Design review of an antibody Fv against Gp29 protein

The starting design was a 232-residue antibody Fv that sat against the strands and adjoining loops of Gp29 protein, using all three heavy-chain CDRs together with CDR-L1 and CDR-L3. Nothing was assayed: all structures and effects on binding were model predictions.

Target sequence: MFRVDFIDIGASNKNFSKYIKEINHENLYHAVKPYLQSRNIWFTCRDGEGVVFAGFQTVGKFKVIIEI

Starting design: VH: QVQLVQSGAEVKKPGASVKVSCKASGYTFKLQMINWVRQATGQGLEWMGWILTGLDHTGYAQKFQGRVTMTRNTSISTAYMELSSLRSEDTAVYYCARLDPEVSEESLGYWGQGTTVTVSS VL: QSVLTQPPSVSAAPGQKVTISCSGSSSNIGAQYVSWYQQLPGTAPKLLIYDDDDRPSGIPDRFSGSKSGTSATLGITGLQTGDEADYYCGTRDKNNPHDWVFGGGTKLTVL

Modelled complex:
């Protein structure tokens, strides 16, 4: 179980945290989908630093803070 | 006004490396995705990968994995594509490209002028 | 060989109409936005159509895009000699959204 802090998500720059069982596309997508309208949401994560994309556009960031 | 200006033509021998630059102007360079696309003479466009200019995040097309390295220097608004172990098949025009935020997040609206790389013995 | 299949060439006379097809799959064209690019001889590609059927400012309405199932189509009416170029479709795959792909390209000759 991980705590993930989402930063500046979407047009409203929403900040929030979620506890996520596994860091993967499905779980990250479920967490951000309520704040995004694009068909094509995808993610990169490297060394606990993540970016949220809508196609070619960055639409937020996330940090993997702690495993519980 | 957004512009992508690329470095000049290169001539290389097989086995060498080449590093092409793409300088951005008219917009904030940080956290922009720069895509690299090449085109051999008389051939189609071939997507190579992308780099995010504000973080050390990249994605490479499988064909180029292990031979391509994309980097950036944010202080001079410049992205780089380096291709190693060059072969004659790498002779091509290399383009950088990015989205146009006034148009769509799902298309490449801005293109550099292209950099010709010739690999010959 | 690209996963997006375009005819290698098409031709028509000035004033005529031509269509250029781009055939893919349910996971790319069937699920993702398609864009089209015009490349005039000796120049960089230029965005011509985005989001399947929308035109950027400055692109005349004689250029049109459409999509049905797993196939996208670029239509050009009122052909002009200046339309002689290479045309490419591009999209993503929903199962591999990190990657981009272009079609193989179509050379348009205006005779």
């Amino acid at each position: 179980m991980f705590r993930v802090d989402f930063i500046d998500i979407g047009a409203s720059n929403k900040n929030f945290s979620k506890y996520i069982k596994e860091i993967n596309h499905e779980n990250l997508y479920h967490a951000v989908k309520p704040y995004l309208q694009s068909r094509n949401i995808w993610f990169t994560c490297r060394d606990g630093e993540g970016v949220v994309f809508a196609g070619f556009q960055t639409v937020g960031k996330f940090k993997v803070i702690i495993e519980i | 006004q957004v512009q992508l200006v690329q470095s000049g033509a290169e001539v290389k021998k097989p086995g060498a490396s080449v590093k092409v630059s793409c300088k951005a102007s008219g917009y904030t360079f940080k956290l922009q995705m720069i895509n690299w696309v090449r085109q051999a003479t008389g051939q189609g466009l071939e997507w190579m990968g992308w780099i995010l200019t504000g973080l050390d995040h990249t994605g490479y097309a499988q064909k180029f994995q292990g031979r391509v390295t994309m980097t950036r220097n944010t202080s001079i608004s410049t992205a780089y594509m380096e291709l190693s172990s060059l072969r004659s098949e790498d002779t091509a025009v290399y383009y950088c490209a990015r989205l146009d935020p006034e148009v769509s997040e799902e298309s490449l609206g801005y293109w550099g002028q292209g950099t010709t790389v010739t690999v010959s013995s | 060989q690209s996963v997006l299949t375009q005819p290698p060439s098409v031709s028509a006379a000035p004033g005529q109409k031509v269509t250029i097809s781009c055939s893919g799959s349910s996971s790319n064209i069937g699920a993702q936005y398609v864009s089209w690019y015009q490349q005039l001889p000796g120049t960089a590609p230029k965005l011509l159509i985005y989001d399947d059927d929308d035109r950027p400012s400055g692109i005349p309405d004689r250029f049109s895009g459409s999509k049905s199932g797993t196939s996208a189509t670029l239509g050009i009416t009122g052909l002009q000699t200046g339309d002689e170029a290479d045309y490419y479709c591009g999209t993503r795959d929903k199962n591999n959204p990190h990657d981009w792909v272009f079609g193989g390209g179509t050379k348009l000759t205006v005779l």

Numbering is sequential along each chain and follows no antibody scheme. Target F56 lay among heavy-chain M33, N35, L99 and L108 and light-chain R92 and W100. Beside it, CDR-H2 covered a strand surface that included target W42, T44, R46, V51 and F53, while CDR-L3 also reached W42. Each candidate was made from the best design so far, called the template, and compared with it.

The first candidate carried heavy-chain L31T, at a CDR-H1 leucine that rested against target K61. It scored below the template and could not be placed reliably on the target. The shorter, more polar threonine may have been a poorer partner for the aliphatic stem of the lysine.

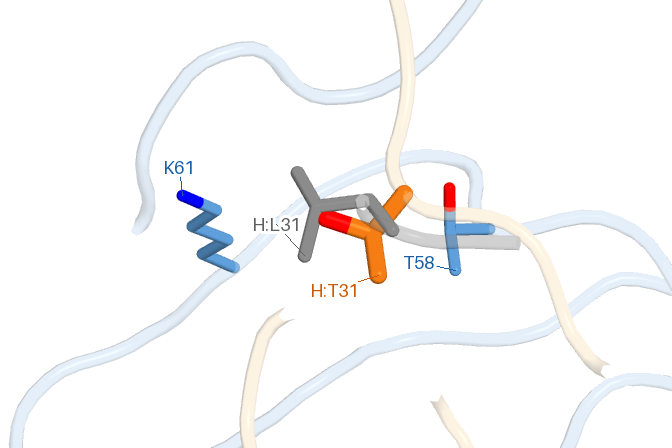
Heavy-chain L31T near target T58 and K61, with the old side chain in gray, the new one in orange and target residues in blue. Throughout, dashed lines are the polar contacts of just the one model drawn; only those that persist from model to model count as bonds in the text.

Heavy-chain L52D/L55V changed two CDR-H2 leucines, of which L52 lay on target V51 and F53 and L55 only grazed V51. Predicted affinity fell, and the modelled arrangement was uncertain. A carboxylate facing a hydrophobic patch was the likeliest cause, although the two edits were not separated.

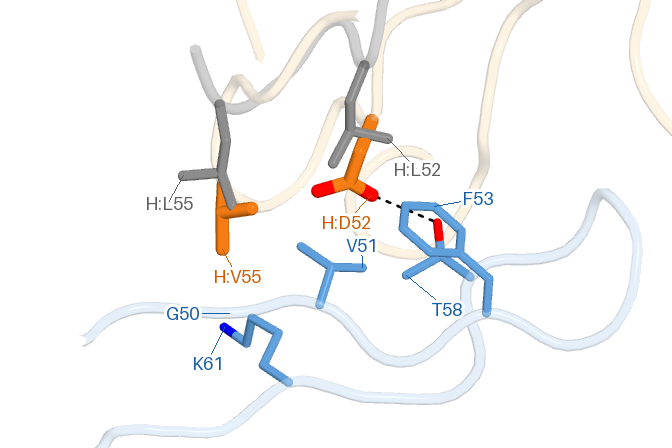
Heavy-chain L52D/L55V with target G50, V51, F53, T58 and K61.

Heavy-chain D56T replaced an aspartate whose backbone hydrogen-bonded to target R46. The candidate scored level with the template and was not kept. Threonine preserved that bond and added another to R46, which suggested that the position did not depend on a negative charge.

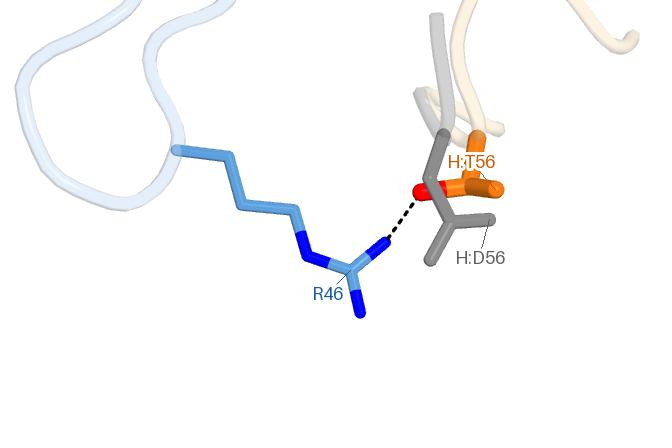
Heavy-chain D56T beside target R46.

In CDR-L3, light-chain H98I removed a histidine that leaned on target W42 and hydrogen-bonded to the backbone of F43. Predicted affinity was essentially unchanged, so the template stayed. Isoleucine still met W42 but lost the bond, while heavy-chain H57 reached target G50 and V51 and heavy-chain E106 bonded to target N40. Either the lost bond was worth little or these gains offset it.

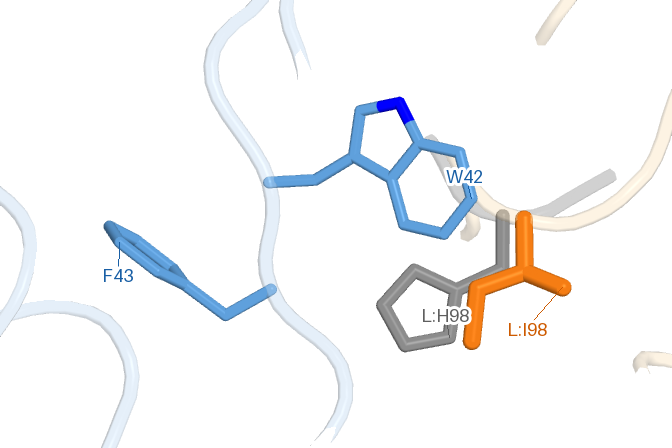
Light-chain H98I with target W42 and F43.

Light-chain R92M exchanged an arginine lying against target G55 and F56 for a flexible, uncharged side chain. It performed on a par with the template in silico and was set aside. Methionine touched the same residues. Heavy-chain D56 gained a salt bridge to target R46 and light-chain Q32 a hydrogen bond to target N40, but heavy-chain W50 left target F53 and light-chain H98 lost its bond to target F43. Removing the charge was apparently not enough to matter.

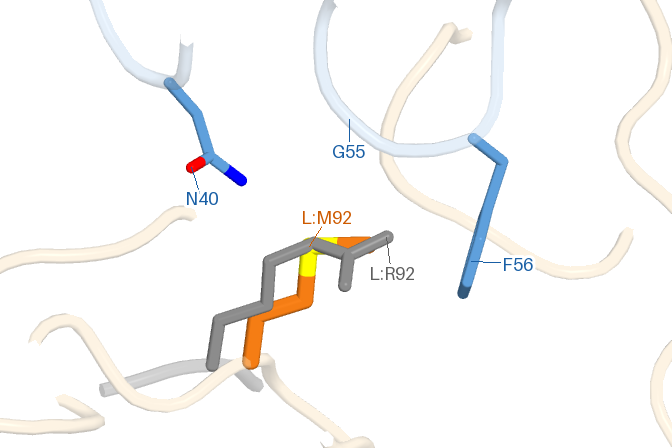
Light-chain R92M with target N40, G55 and F56.

Light-chain H98W put a larger ring system in place of the histidine at target W42 and F43. This candidate scored far below the template and yielded no trustworthy complex. Since isoleucine had been tolerated without the hydrogen bond, the bulk of the indole was the more plausible problem.

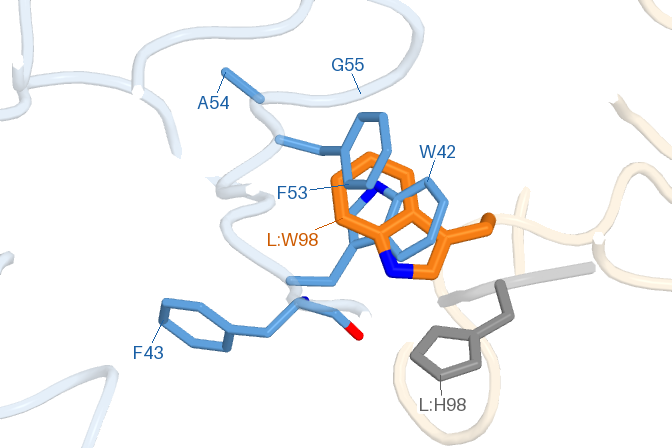
Light-chain H98W laid onto the template's pose, with target W42, F43, F53, A54 and G55.

Heavy-chain N35D turned an amide touching target F56 into an acid of nearly the same shape. Predicted affinity fell sharply, and no dependable binding mode emerged. The likely cost was burying a charge beside a phenyl ring, which cannot replace the water that a carboxylate gives up.

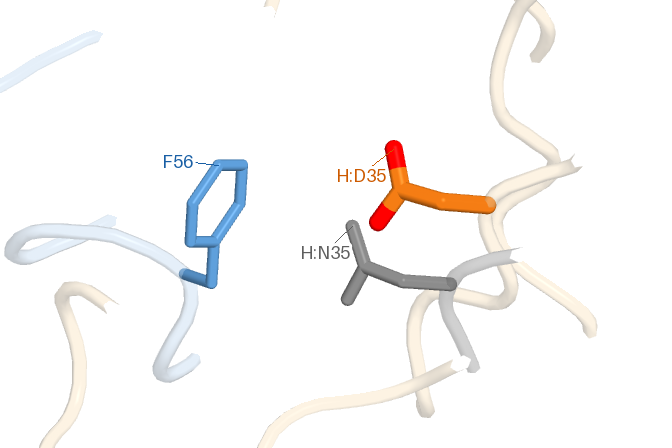
Heavy-chain N35D beside target F56.

Heavy-chain N35R/E106Y changed the same asparagine along with a CDR-H3 glutamate that lightly brushed target S38, N40 and A54 to F56. The pair underperformed the template in silico by a wide margin, leaving its contacts unresolved. Arginine may have brought both charge and crowding to target F56, consistent with N35D, but the tyrosine could also have contributed.

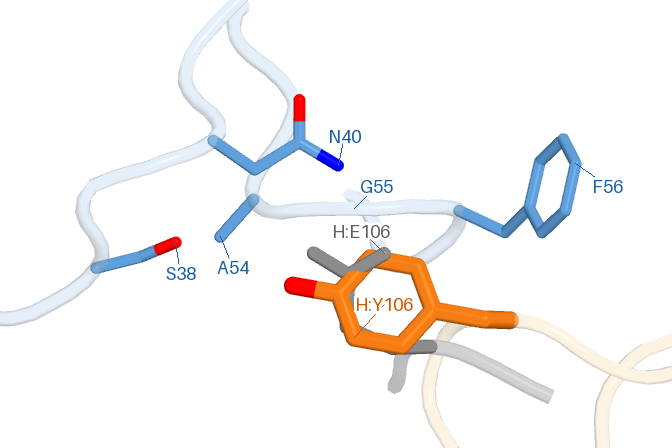
Heavy-chain E106Y with target S38, N40, A54, G55 and F56.

Light-chain R92F placed an aromatic ring where the arginine had met target G55 and F56. Predicted affinity was far higher, and this candidate became the template. Phenylalanine kept both contacts, light-chain Q32 bonded to target N40, and light-chain H98 lost its bond to target F43. Those two shifts had also accompanied methionine, so the gain probably came from the ring itself, a flat, rigid surface suited to the exposed glycine backbone and the neighboring F56.

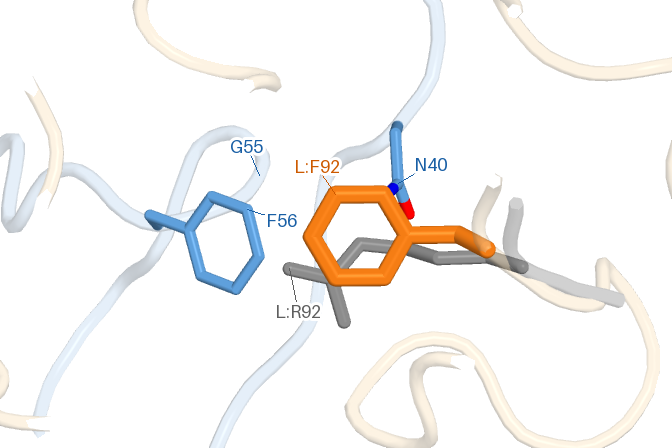
Light-chain R92F with target N40, G55 and F56.

On that template, heavy-chain L52W enlarged the leucine covering target V51 and F53. The candidate scored below the template and was dropped. Tryptophan held both contacts and extended to target T58, and the backbone of light-chain P97 bonded to target N40. However, heavy-chain L31 lost the packing and backbone hydrogen bond it had made with T58 in the template, and heavy-chain W50 came off F53. The larger ring seemed to gain its reach at its neighbors' expense.

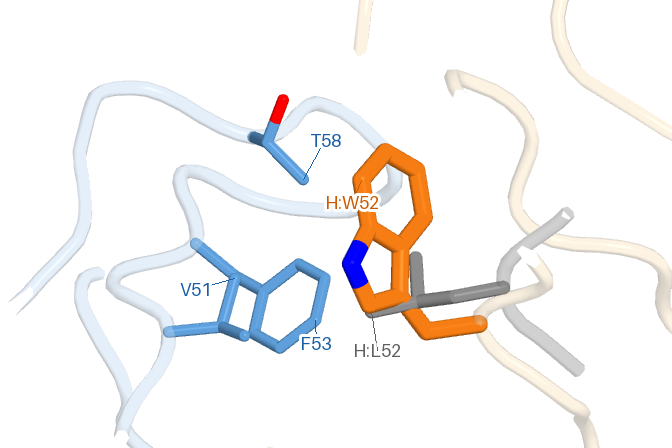
Heavy-chain L52W with target V51, F53 and T58.

Heavy-chain L99D/light-chain W100S altered two residues bordering target F56, of which the leucine also touched target Q57. Predicted affinity held about steady, and neither edit was carried forward. Both new residues still met F56, and the aspartate hydrogen-bonded to Q57, amid gains and losses in nearby loops. That polar partner may explain why an acid was tolerated here and not at heavy-chain 35, though opposing effects of the two edits could not be excluded.

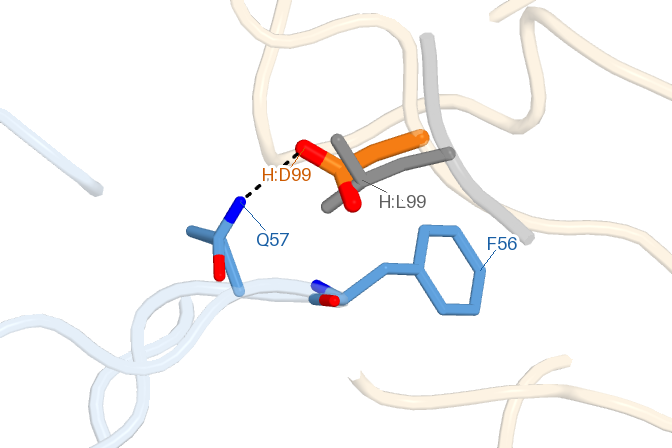
Heavy-chain L99D with target F56 and Q57.

Heavy-chain W50Y reduced an aromatic side chain that spanned target W42, T44 and F53. It scored about even with the template, which was retained. Tyrosine reached only W42, and heavy-chain H57 lost its hydrogen bond to T44 but moved onto F53. Among other shifts, heavy-chain M33 left W42 and formed a main-chain bond with target F56. The surrounding residues appeared to compensate for the smaller ring.

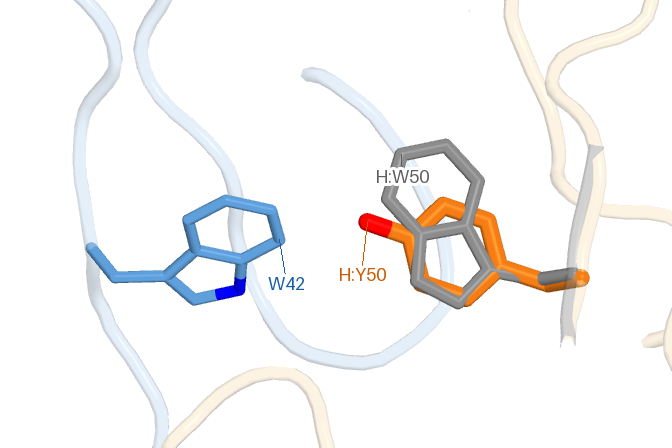
Heavy-chain W50Y at target W42, with the old binder laid onto the new pose.

Heavy-chain M33L/E105Q edited two loops at once. The methionine had contacted target W42, F53 and F56, while the glutamate had hydrogen-bonded to target S38, touched A54 and paired its backbone with that of F56. The candidate outperformed the template in silico and replaced it. Leucine kept the aromatic contacts, and glutamine kept the backbone pairing while trading S38 and A54 for target Q57. Light-chain P97 took over from light-chain Q32 in bonding to target N40, and heavy-chain W50 left F53. A less flexible hydrophobe or the removal of a charge near F56 could have helped, but neither edit was tested alone.

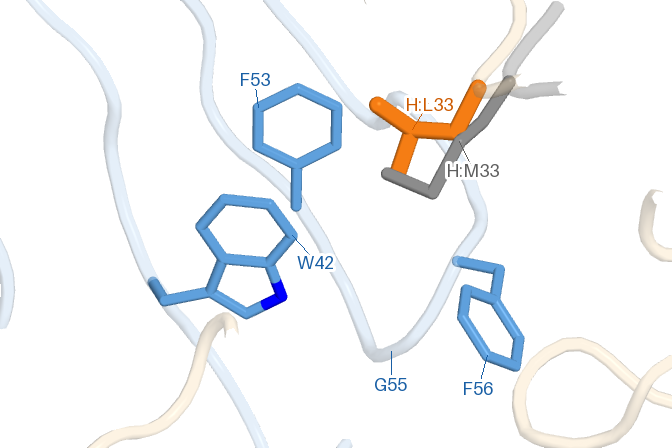
Heavy-chain M33L with target W42, F53, G55 and F56.

Heavy-chain E106S shortened a glutamate that, in this template, hydrogen-bonded to target S38. Predicted affinity hardly moved, and the edit was not adopted. Serine only skimmed target G55 and F56, while heavy-chain Q105 reached target A54 and light-chain Q32 settled against target R39 and bonded to its backbone. The bond to S38 seemed dispensable or readily replaced.

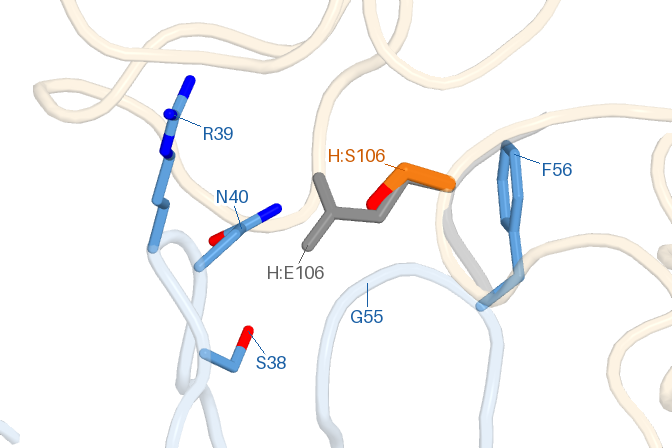
Heavy-chain E106S with target S38, R39, N40, G55 and F56.

Light-chain H98Q replaced the histidine, which by then touched target W42 without bonding to F43. Predicted affinity rose, and the edit was kept. Glutamine also lay against W42, and light-chain Q32 gained packing and a hydrogen bond at target R39. The same Q32 contacts had appeared with heavy-chain E106S to no benefit, so the contacts did not explain the result.

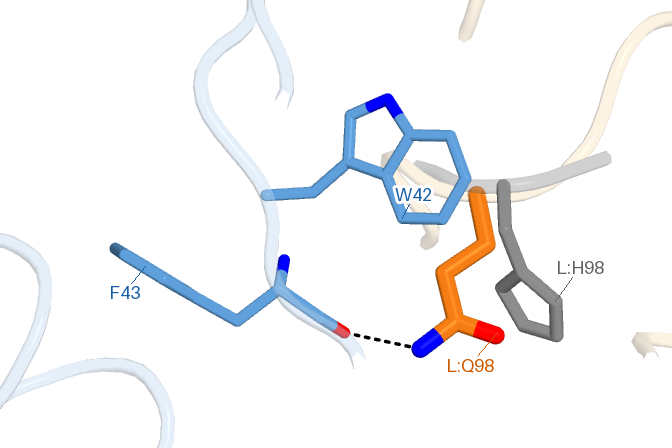
Light-chain H98Q with target W42 and F43.

That candidate was the best overall. It combined heavy-chain M33L/E105Q with light-chain R92F/H98Q, scored far above the starting design, and had a confidently modelled interface.

Final design: VH: QVQLVQSGAEVKKPGASVKVSCKASGYTFKLQLINWVRQATGQGLEWMGWILTGLDHTGYAQKFQGRVTMTRNTSISTAYMELSSLRSEDTAVYYCARLDPEVSQESLGYWGQGTTVTVSS VL: QSVLTQPPSVSAAPGQKVTISCSGSSSNIGAQYVSWYQQLPGTAPKLLIYDDDDRPSGIPDRFSGSKSGTSATLGITGLQTGDEADYYCGTFDKNNPQDWVFGGGTKLTVL

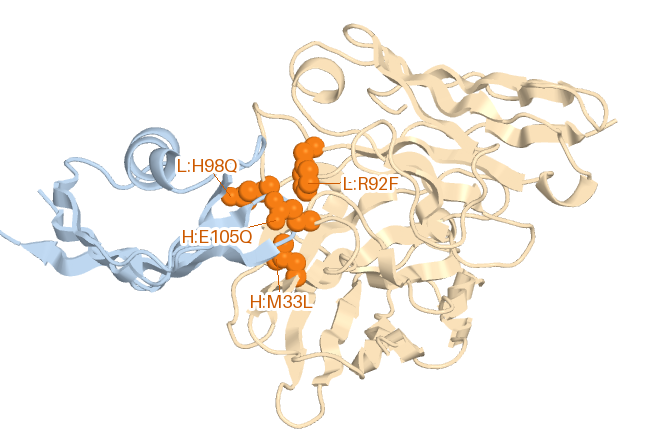
The final complex, with the target in pale blue, the binder in pale orange and side chains that differ from the start as orange spheres.

Taken together, the predictions favored a largely uncharged, close-fitting surface around target F56, W42 and F53. The clearest preference was for phenylalanine at light-chain 92, against target G55 and F56, where methionine did no better than arginine. They also favored leucine at heavy-chain 33 together with glutamine at heavy-chain 105, a neutral asparagine at heavy-chain 35, leucines at heavy-chain 31 and 52, and glutamine at light-chain 98. Around this core, the backbones of heavy-chain 31, 56 and 105 hydrogen-bonded to target T58, R46 and F56, respectively. Heavy-chain 50, 56 and 106 accepted the substitutions tried, as did heavy-chain 99 and light-chain 100 as a pair.

The changes to avoid, by these predictions, were charge at heavy-chain 35, tryptophan at heavy-chain 52 or light-chain 98, threonine at heavy-chain 31, and probably an acid facing target V51 and F53. An added hydrogen bond or a wider reach did not by itself raise predicted affinity, and matching side-chain size and polarity to the target's aromatic patch appeared to matter more.